# Reshaping a nanobody against a Hahella DUF4864 protein

A tyrosine, on a strand near several valines, marked the site where a nanobody was modelled against the DUF4864 domain-containing protein from Hahella. All structures and verdicts here came from computation, with no affinity measured.

The target, possibly one domain of the protein: MKLYHYCIWLSLTLAVPAVSAWGSEEEQIVERELIIDVIKTQIEAFRTDDVLTAFMQASPGVKRNLITAENFINMVRYHYTAVYRPQSVTYLEMEVAEPYRVQHLMIIGPEGYGWDAYFVMEQQSDGRWTIGGVHLVKRDDIPV

The starting nanobody: EVQLVESGGGLVQAGGSLRLSCVASGIDHDLLLAAWYRQPPGNERDWVATILLNINVYADSVKGRFTVSRDNAKNTLYLQMNSLEPEDTATYYCWDWTGRIWGQGTLVTVSS

A model of the two together, with the target as the first chain:
């Protein structure tokens, strides 16, 4: 009984780690697609001045700090012009360290300058991804 | 009860080096998302460097001279500052994105 049980466990253990590694990679690909869809929704909402939809993509912490969609859009217009009115958006690598995801974008802003944008993503208890913050870094070397 | 405390500031000659530390206490998270800012005398607060998970990002004025790092076991963010210039004179602050809290600041003075 015990010897038979150990033999079964050894066989399953050797097979399971390889399957788990593959499943984790596929889950990260699906997760990145969901995160990109949230970011695309917010950027399109900015383009169409759909302030409520743009605000609804933000995390609870961001909503708590800014209180209203009007305060949110005013903050974005003043501090995040490249995200508010991009000429182009390129989705780059995503970094993963639980519980966070950081989605990297390259954005050409309305004045033709390039920006690295780092979208800090927070997952809610219902599984939705939300935007917890954006860090913009200007690129001086992007051709006009 | 959550607190960030910067240290390691002081007076240094141009070309010298300093290492700043930011120790977090009372936090319920790792310092995975954190930044250094600085406020020169009589000026507004400027961004210096950011850690976003494994991504380190620097302001152009400090690239190649400053290095940001963290030690999660100690809840500590570091800023290694080399080849210091008088223009680096400022009060340096750390920022925890997760906790949305600032440190108290540490003064760095670079003399020529």
């Amino acid at each position: 009984m015990k010897l038979y049980h150990y033999c079964i466990w050894l066989s399953l253990t050797l097979a399971v780690p390889a399957v788990s590694a593959w499943g984790s990679e596929e889950e990260q690909i699906v997760e990145r697609e969901l995160i990109i869809d949230v970011i695309k929704t917010q950027i399109e909402a900015f383009r169409t001045d759909d302030v409520l939809t743009a605000f609804m993509q933000a995390s609870p912490g961001v909503k708590r700090n800014l209180i209203t969609a009007e305060n949110f859009i005013n903050m974005v217009r003043y501090h995040y012009t490249a995200v508010y009115r991009p000429q182009s958006v390129t989705y780059l690598e995503m970094e993963v360290a639980e519980p966070y995801r950081v989605q990297h974008l390259m954005i050409i802003g309305p004045e033709g300058y390039g920006w690295d944008a780092y979208f800090v993503m927070e997952q809610q208890s219902d599984g939705r991804w939300t935007i917890g913050g954006v860090h913009l870094v200007k690129r001086d070397d992007i051709p006009v | 009860e959550v607190q960030l405390v910067e240290s390691g500031g002081g007076l240094v000659q141009a070309g010298g080096s300093l290492r700043l530390s930011c120790v977090a206490s009372g936090i319920d998270h790792d310092l995975l998302l954190a930044a250094w800012y600085r406020q020169p005398p009589g000026n507004e607060r400027d961004w210096v460097a950011t850690i976003l998970l494994n991504i380190n990002v620097y302001a152009d004025s400090v690239k190649g001279r400053f290095t940001v790092s963290r030690d999660n076991a100690k809840n500590t963010l570091y800023l290694q500052m080399n080849s210091l210039e008088p223009e680096d004179t400022a009060t340096y602050y750390c920022w925890d994105w997760t906790g949305r809290i600032w440190g108290q600041g540490t003064l760095v003075t670079v003399s020529s």

Residues are numbered sequentially along each chain, without an antibody numbering scheme. Every swap was made in the binder and judged against the template, the best design up to that point. Swaps were carried forward only where stated.

## Design 1: p.Leu33Phe + p.Leu52Val

Binder Leu33, in CDR1, rested on target Tyr100 and Val120, while Leu52, in CDR2, lay against target Val102 and Tyr118. The predicted interaction suffered, and no reliable pose emerged. Enlarging one hydrophobic side chain while shortening another may have spoiled the fit.

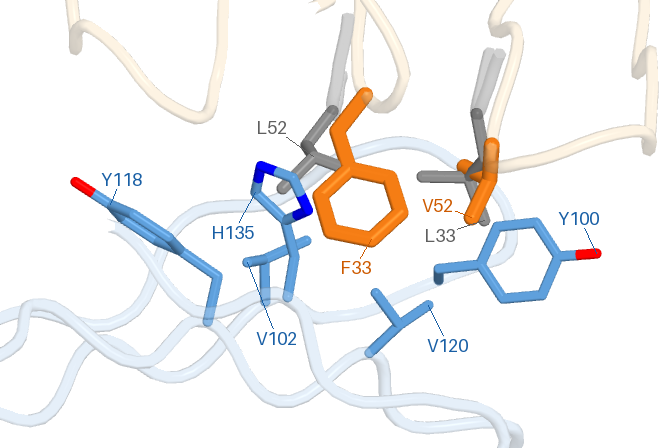
p.Leu33Phe + p.Leu52Val near target Tyr100, Val102, Tyr118 and Val120, with old side chains gray, new ones orange and target residues blue. These views use one predicted model apiece and draw its polar contacts as dashes; a bond that most other predictions lack is treated as absent in the text.

## Design 2: p.Asn54Arg

Binder Asn54, in CDR2, only grazed target Glu95. Modelled with the target, the arginine variant appeared to be a weaker binder, and its placement was uncertain. An opposite charge nearby was evidently not enough in this template.

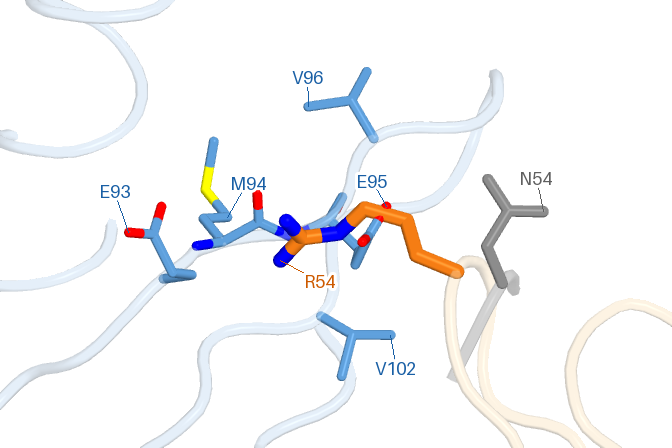
p.Asn54Arg laid onto the template pose near target Glu95.

## Design 3: p.Leu32Pro + p.Leu52Val

Binder Leu32, in CDR1, leaned on target Tyr100, and Leu52 on target Val102 and Tyr118. With these swaps introduced, predicted affinity fell, leaving no dependable pose. Both reduced the reach of a hydrophobic side chain, but their effects could not be separated.

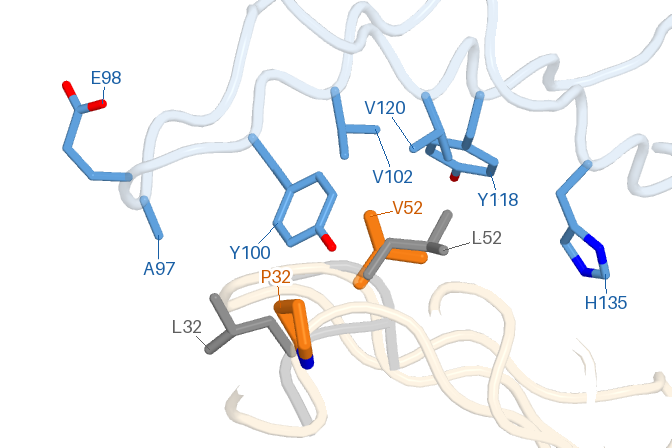
p.Leu32Pro + p.Leu52Val laid onto the template pose near target Tyr100, Val102 and Tyr118.

## Design 4: p.Leu32Pro + p.Val57Asp

The swap at Leu32, beside target Tyr100, was paired with one at CDR2 Val57, which touched target Tyr118 and Val137. The computed strength of binding shrank, and the complex was poorly defined. A carboxylate against nonpolar neighbours was a plausible liability, since shedding its water is costly.

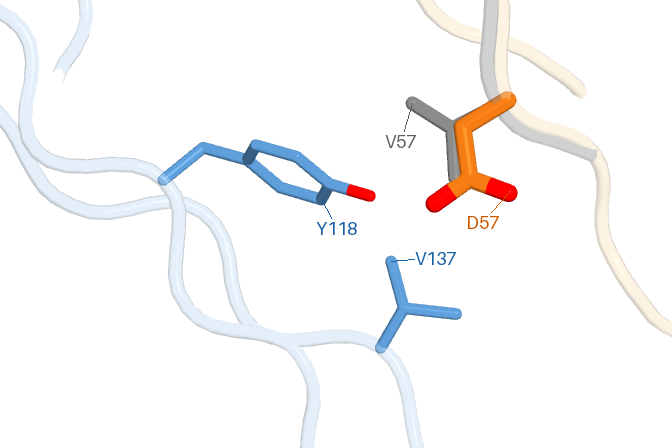
p.Val57Asp laid onto the template pose near target Tyr118 and Val137.

## Design 5: p.Leu33Ile + p.Thr98Asp

Binder Leu33 contacted target Tyr100 and Val120. Thr98, in CDR3, both packed against that tyrosine and hydrogen-bonded to it. Against the template, this design was predicted to be better, and it became the new template.

The pose shifted. Ile33 kept the leucine's partners, Asp98 kept the hydrogen bond without the packing, and binder Trp97 gained contact with target Tyr100 and Gly132. Better seating of this large ring may have explained the gain, though neither swap was tested alone.

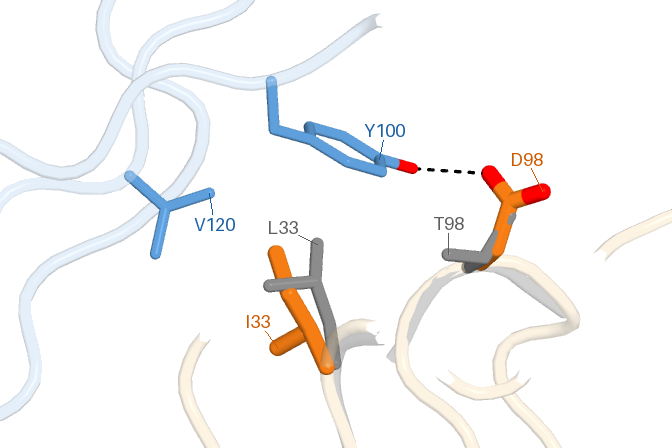
p.Leu33Ile + p.Thr98Asp near target Tyr100 and Val120, with the old binder laid onto the new pose.

## Design 6: p.Leu52Val

In the shifted pose, binder Leu52 lay against target Tyr118 and His135. The swap was evaluated alone, and the prediction was strongly unfavorable, with no trustworthy pose. Valine is one carbon shorter and probably could not reach those rings, which may also have hurt designs 1 and 3.

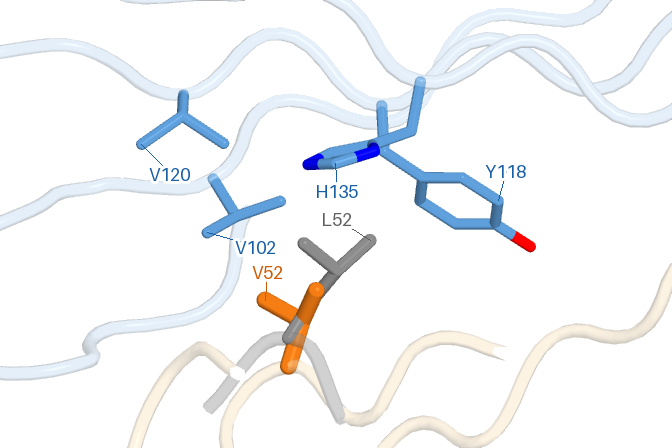
p.Leu52Val near target Val102, Tyr118, Val120 and His135.

## Design 7: p.Ala34Met

Binder Ala34, in CDR1, had no lasting contact with the target. The modelled interaction suffered, and the binder found no definite position. The contacts did not explain this, although methionine might have crowded the nanobody's own structure.

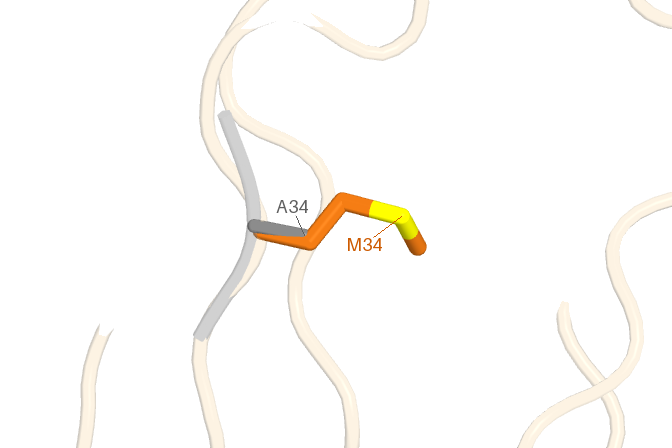
p.Ala34Met laid onto the template pose, with no target residue close enough to draw.

## Design 8: p.Leu31Arg + p.Leu32Pro + p.Asn56Arg

Binder Leu31 in CDR1 and Asn56 in CDR2 had no regular partners on the target, and Leu32 now just brushed target Ala97, Glu98 and Tyr100. In the model this variant seemed a weaker binder and lacked a convincing pose. With so little contact to lose, the cause remained unclear.

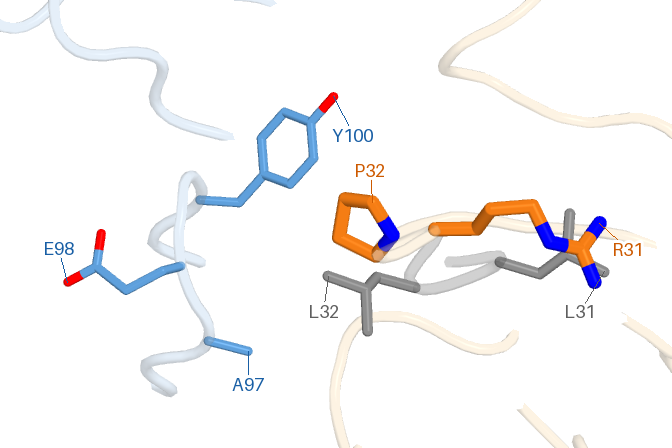
p.Leu31Arg + p.Leu32Pro laid onto the template pose near target Ala97, Glu98 and Tyr100.

## Design 9: p.Val57Asp

Binder Val57 still sat against target Tyr118 and Val137. With aspartate introduced alone, predicted affinity fell steeply, and no pose could be trusted. This supported the inference that the patch tolerated a negative charge poorly.

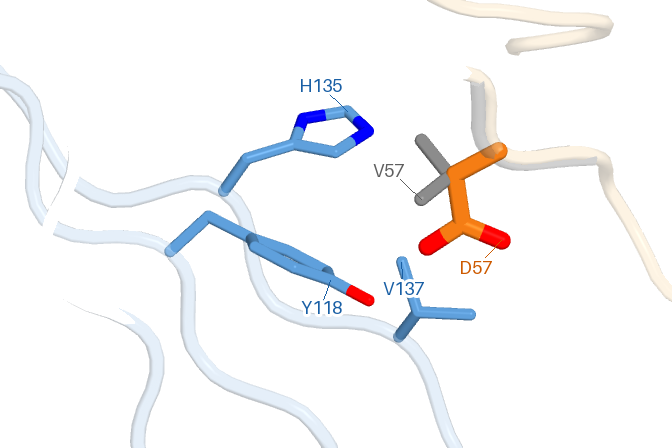
p.Val57Asp laid onto the template pose near target Tyr118, His135 and Val137.

## Design 10: p.Leu31Arg + p.Leu53Gly

Binder Leu31 made no stable target contact, whereas CDR2 Leu53 spread across target Glu95, Val96, Ala97, Tyr100 and Val102. The expected strength of binding shrank, and the pose was unresolved. Either the added charge or the lost packing could have been responsible.

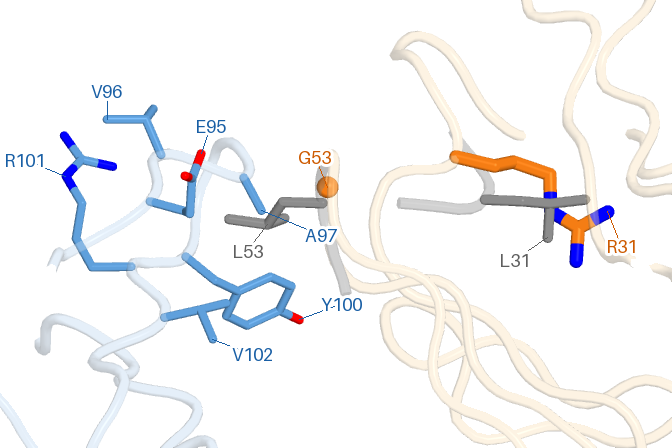
p.Leu31Arg + p.Leu53Gly near target Glu95, Val96, Ala97, Tyr100 and Val102.

## Design 11: p.Leu32Pro + p.Leu53Gly

Binder Leu32 skimmed target Ala97, Glu98 and Tyr100, and Leu53 covered the adjoining surface from Glu95 to Val102. The computed comparison with the template came out better, and both swaps were carried forward.

Pro32 settled on target Ala97 and Tyr100, while Gly53 made only faint contact. Binder Asn54 now packed against target Glu95 and hydrogen-bonded to it, including through the backbone. Binder Leu52 lost target His135, and Val57 lost target Val137. Removing the bulky Leu53 may have let CDR2 approach the strand carrying Glu95. Both swaps had previously appeared in poorer designs, so their value probably depended on their companions.

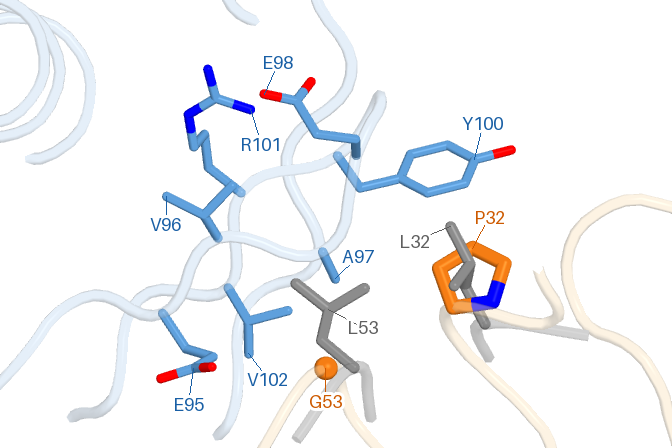
p.Leu32Pro + p.Leu53Gly near target Glu95, Ala97, Tyr100 and Val102.

## Design 12: p.His29Glu

Binder His29, in CDR1, had no persistent target contact. When glutamate was evaluated there, the predicted effect was strongly unfavorable, and no credible pose remained. Lost contacts could not account for it; repulsion from nearby target Glu98 was one possibility.

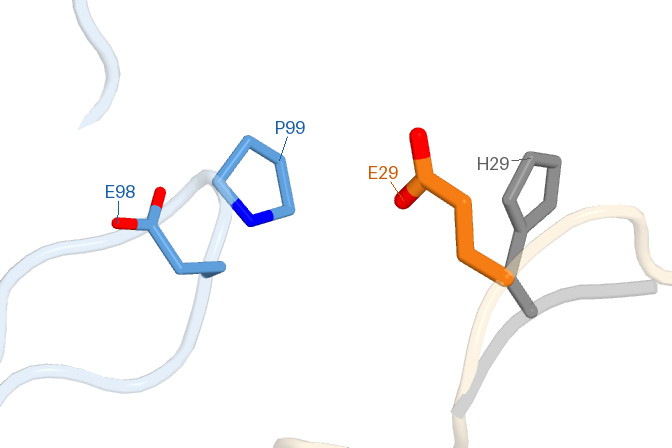
p.His29Glu laid onto the template pose near target Glu98 and Pro99.

## Design 13: p.Asn54Arg

Binder Asn54 now met target Glu95 through packing and hydrogen bonds. The predicted interaction benefited from arginine, and this design became the template.

Arg54 preserved the backbone hydrogen bond and packing and formed a salt bridge with Glu95, while binder Val57 regained target Val137. The same swap had been unfavorable in design 2, when position 54 hardly reached the glutamate. The charge seemingly helped only once the loop was positioned to use it.

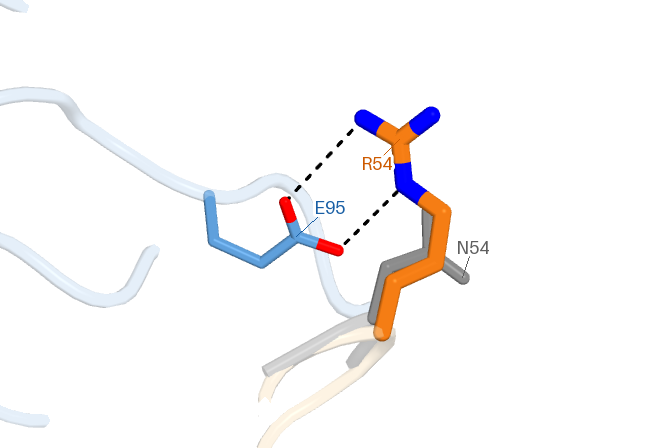
p.Asn54Arg beside target Glu95.

## Design 14: p.Ile33Met + p.Ile55Thr + p.Arg100Thr

Binder Ile33 touched target Ala97, Tyr100 and Val120, and CDR2 Ile55 touched target Glu95 and Tyr118. The binder's Arg100, in CDR3, formed a salt bridge with target Glu122. Modelled in complex, the variant appeared a much weaker binder, without a settled pose. It gave up an ion pair, made position 55 smaller and more polar, and made position 33 more flexible, any of which could have mattered.

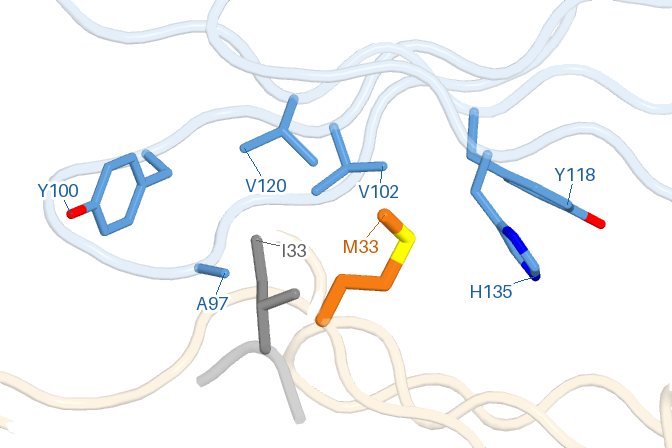
p.Ile33Met near target Ala97, Tyr100 and Val120.

## Design 15: p.Val57Asp

In this template, binder Val57 again contacted target Tyr118 and Val137. With aspartate in its place, computed affinity fell sharply. Asp57 did form a salt bridge with target Arg139, but that apparently could not repay the loss of nonpolar packing.

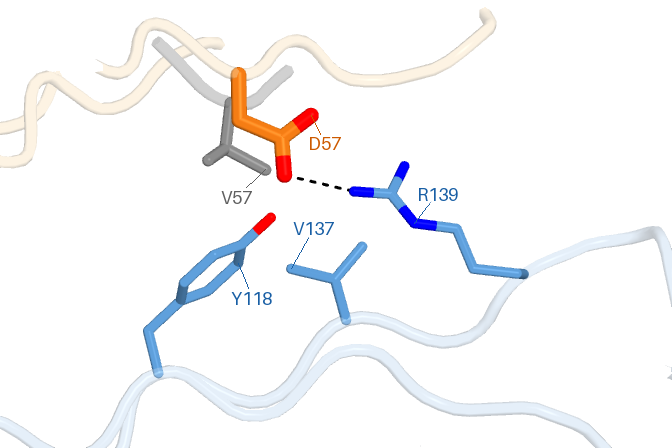
p.Val57Asp near target Tyr118, Val137 and Arg139.

## Design 16: p.Leu52Phe + p.Ile55Leu

Binder Leu52 rested on target Val102 and Tyr118, and Ile55 on target Glu95 and Tyr118. The predicted strength of binding grew, and both swaps entered the template.

Phe52 kept the leucine's partners and also reached target His135, while Leu55 retained those of the isoleucine. Binder Asp98 gained packing on target Tyr100. In exchange, binder Thr50, Arg54 and Val57 lost packing on target His135, Glu95 and Val137, respectively. A larger ring filling the space at 52 would fit the poor showing of valine, though Leu55 may have contributed.

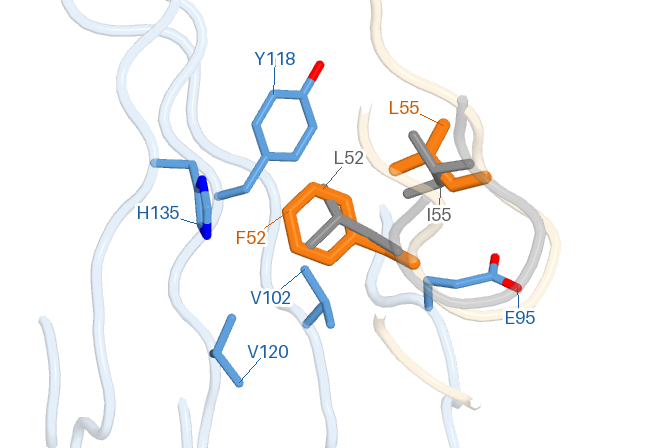
p.Leu52Phe + p.Ile55Leu near target Glu95, Val102, Tyr118 and His135.

## Design 17: p.Pro32Val + p.Thr50Val + p.Asp98Ser

Binder Pro32 lay on target Ala97, Glu98 and Tyr100, and CDR2 Thr50 scarcely reached target His135. Binder Asp98 packed against and hydrogen-bonded to target Tyr100. Relative to the template, the prediction was better, and all three swaps were kept.

Val32 held Ala97 and Tyr100, Val50 packed against His135, and Ser98 maintained the hydrogen bond. Binder Trp97 gained a hydrogen bond to target Glu122. Replacing a hydroxyl with a methyl at 50 and removing a negative charge near an acidic site were both plausible benefits, but neither was isolated.

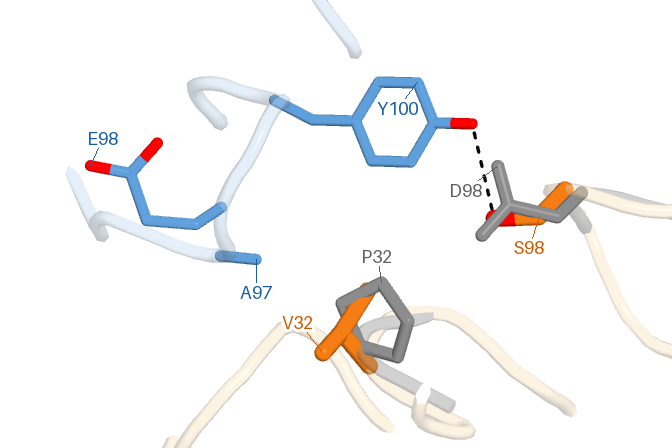
p.Pro32Val + p.Asp98Ser near target Ala97, Glu98 and Tyr100.

## What this target wants from a binder

Design 17 was the best overall, with a confidently modelled interface and predicted binding far better than at the start.

Its sequence: EVQLVESGGGLVQAGGSLRLSCVASGIDHDLVIAAWYRQPPGNERDWVAVIFGRLNVYADSVKGRFTVSRDNAKNTLYLQMNSLEPEDTATYYCWDWSGRIWGQGTLVTVSS

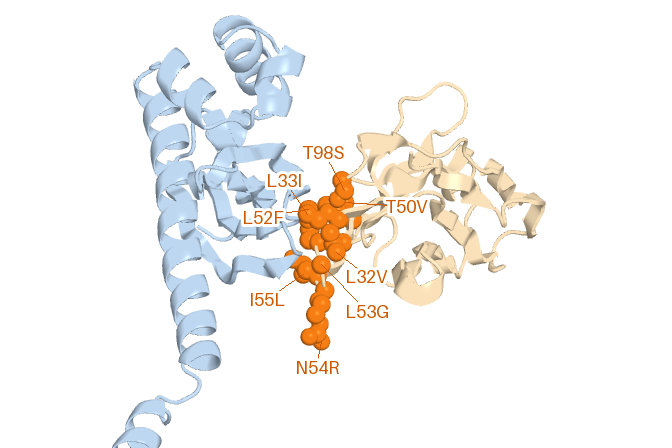
The final complex, with the target pale blue, the binder pale orange and side chains that differ from the start as orange spheres.

Around target Tyr100, the predictions favored branched hydrophobic residues at binder positions 32 and 33 and a small hydrogen-bonding partner at 98. Binder Trp97, never swapped, covered target Tyr100, Val120 and Gly132. Over target Val102, Tyr118, Val120 and His135, they favored a large nonpolar side chain at 52, flanked by Val50, Leu55 and Val57. The unchanged framework Trp47 covered target His135 and Val137.

Polar contacts completed the preferred interface. Binder Trp97 and Arg100 engaged target Glu122, and with glycine at 53, Arg54 met target Glu95, although only its backbone hydrogen bond remained in the final model. Binder Asp60 stayed near the like-charged target Asp140, an untested potential weakness.

The predictions argued most clearly against valine at 52, aspartate at 57 and glutamate at 29, and also against methionine at 34. Overall, they favored keeping the nonpolar patches well covered and adding charge only where the loop already held it beside a partner.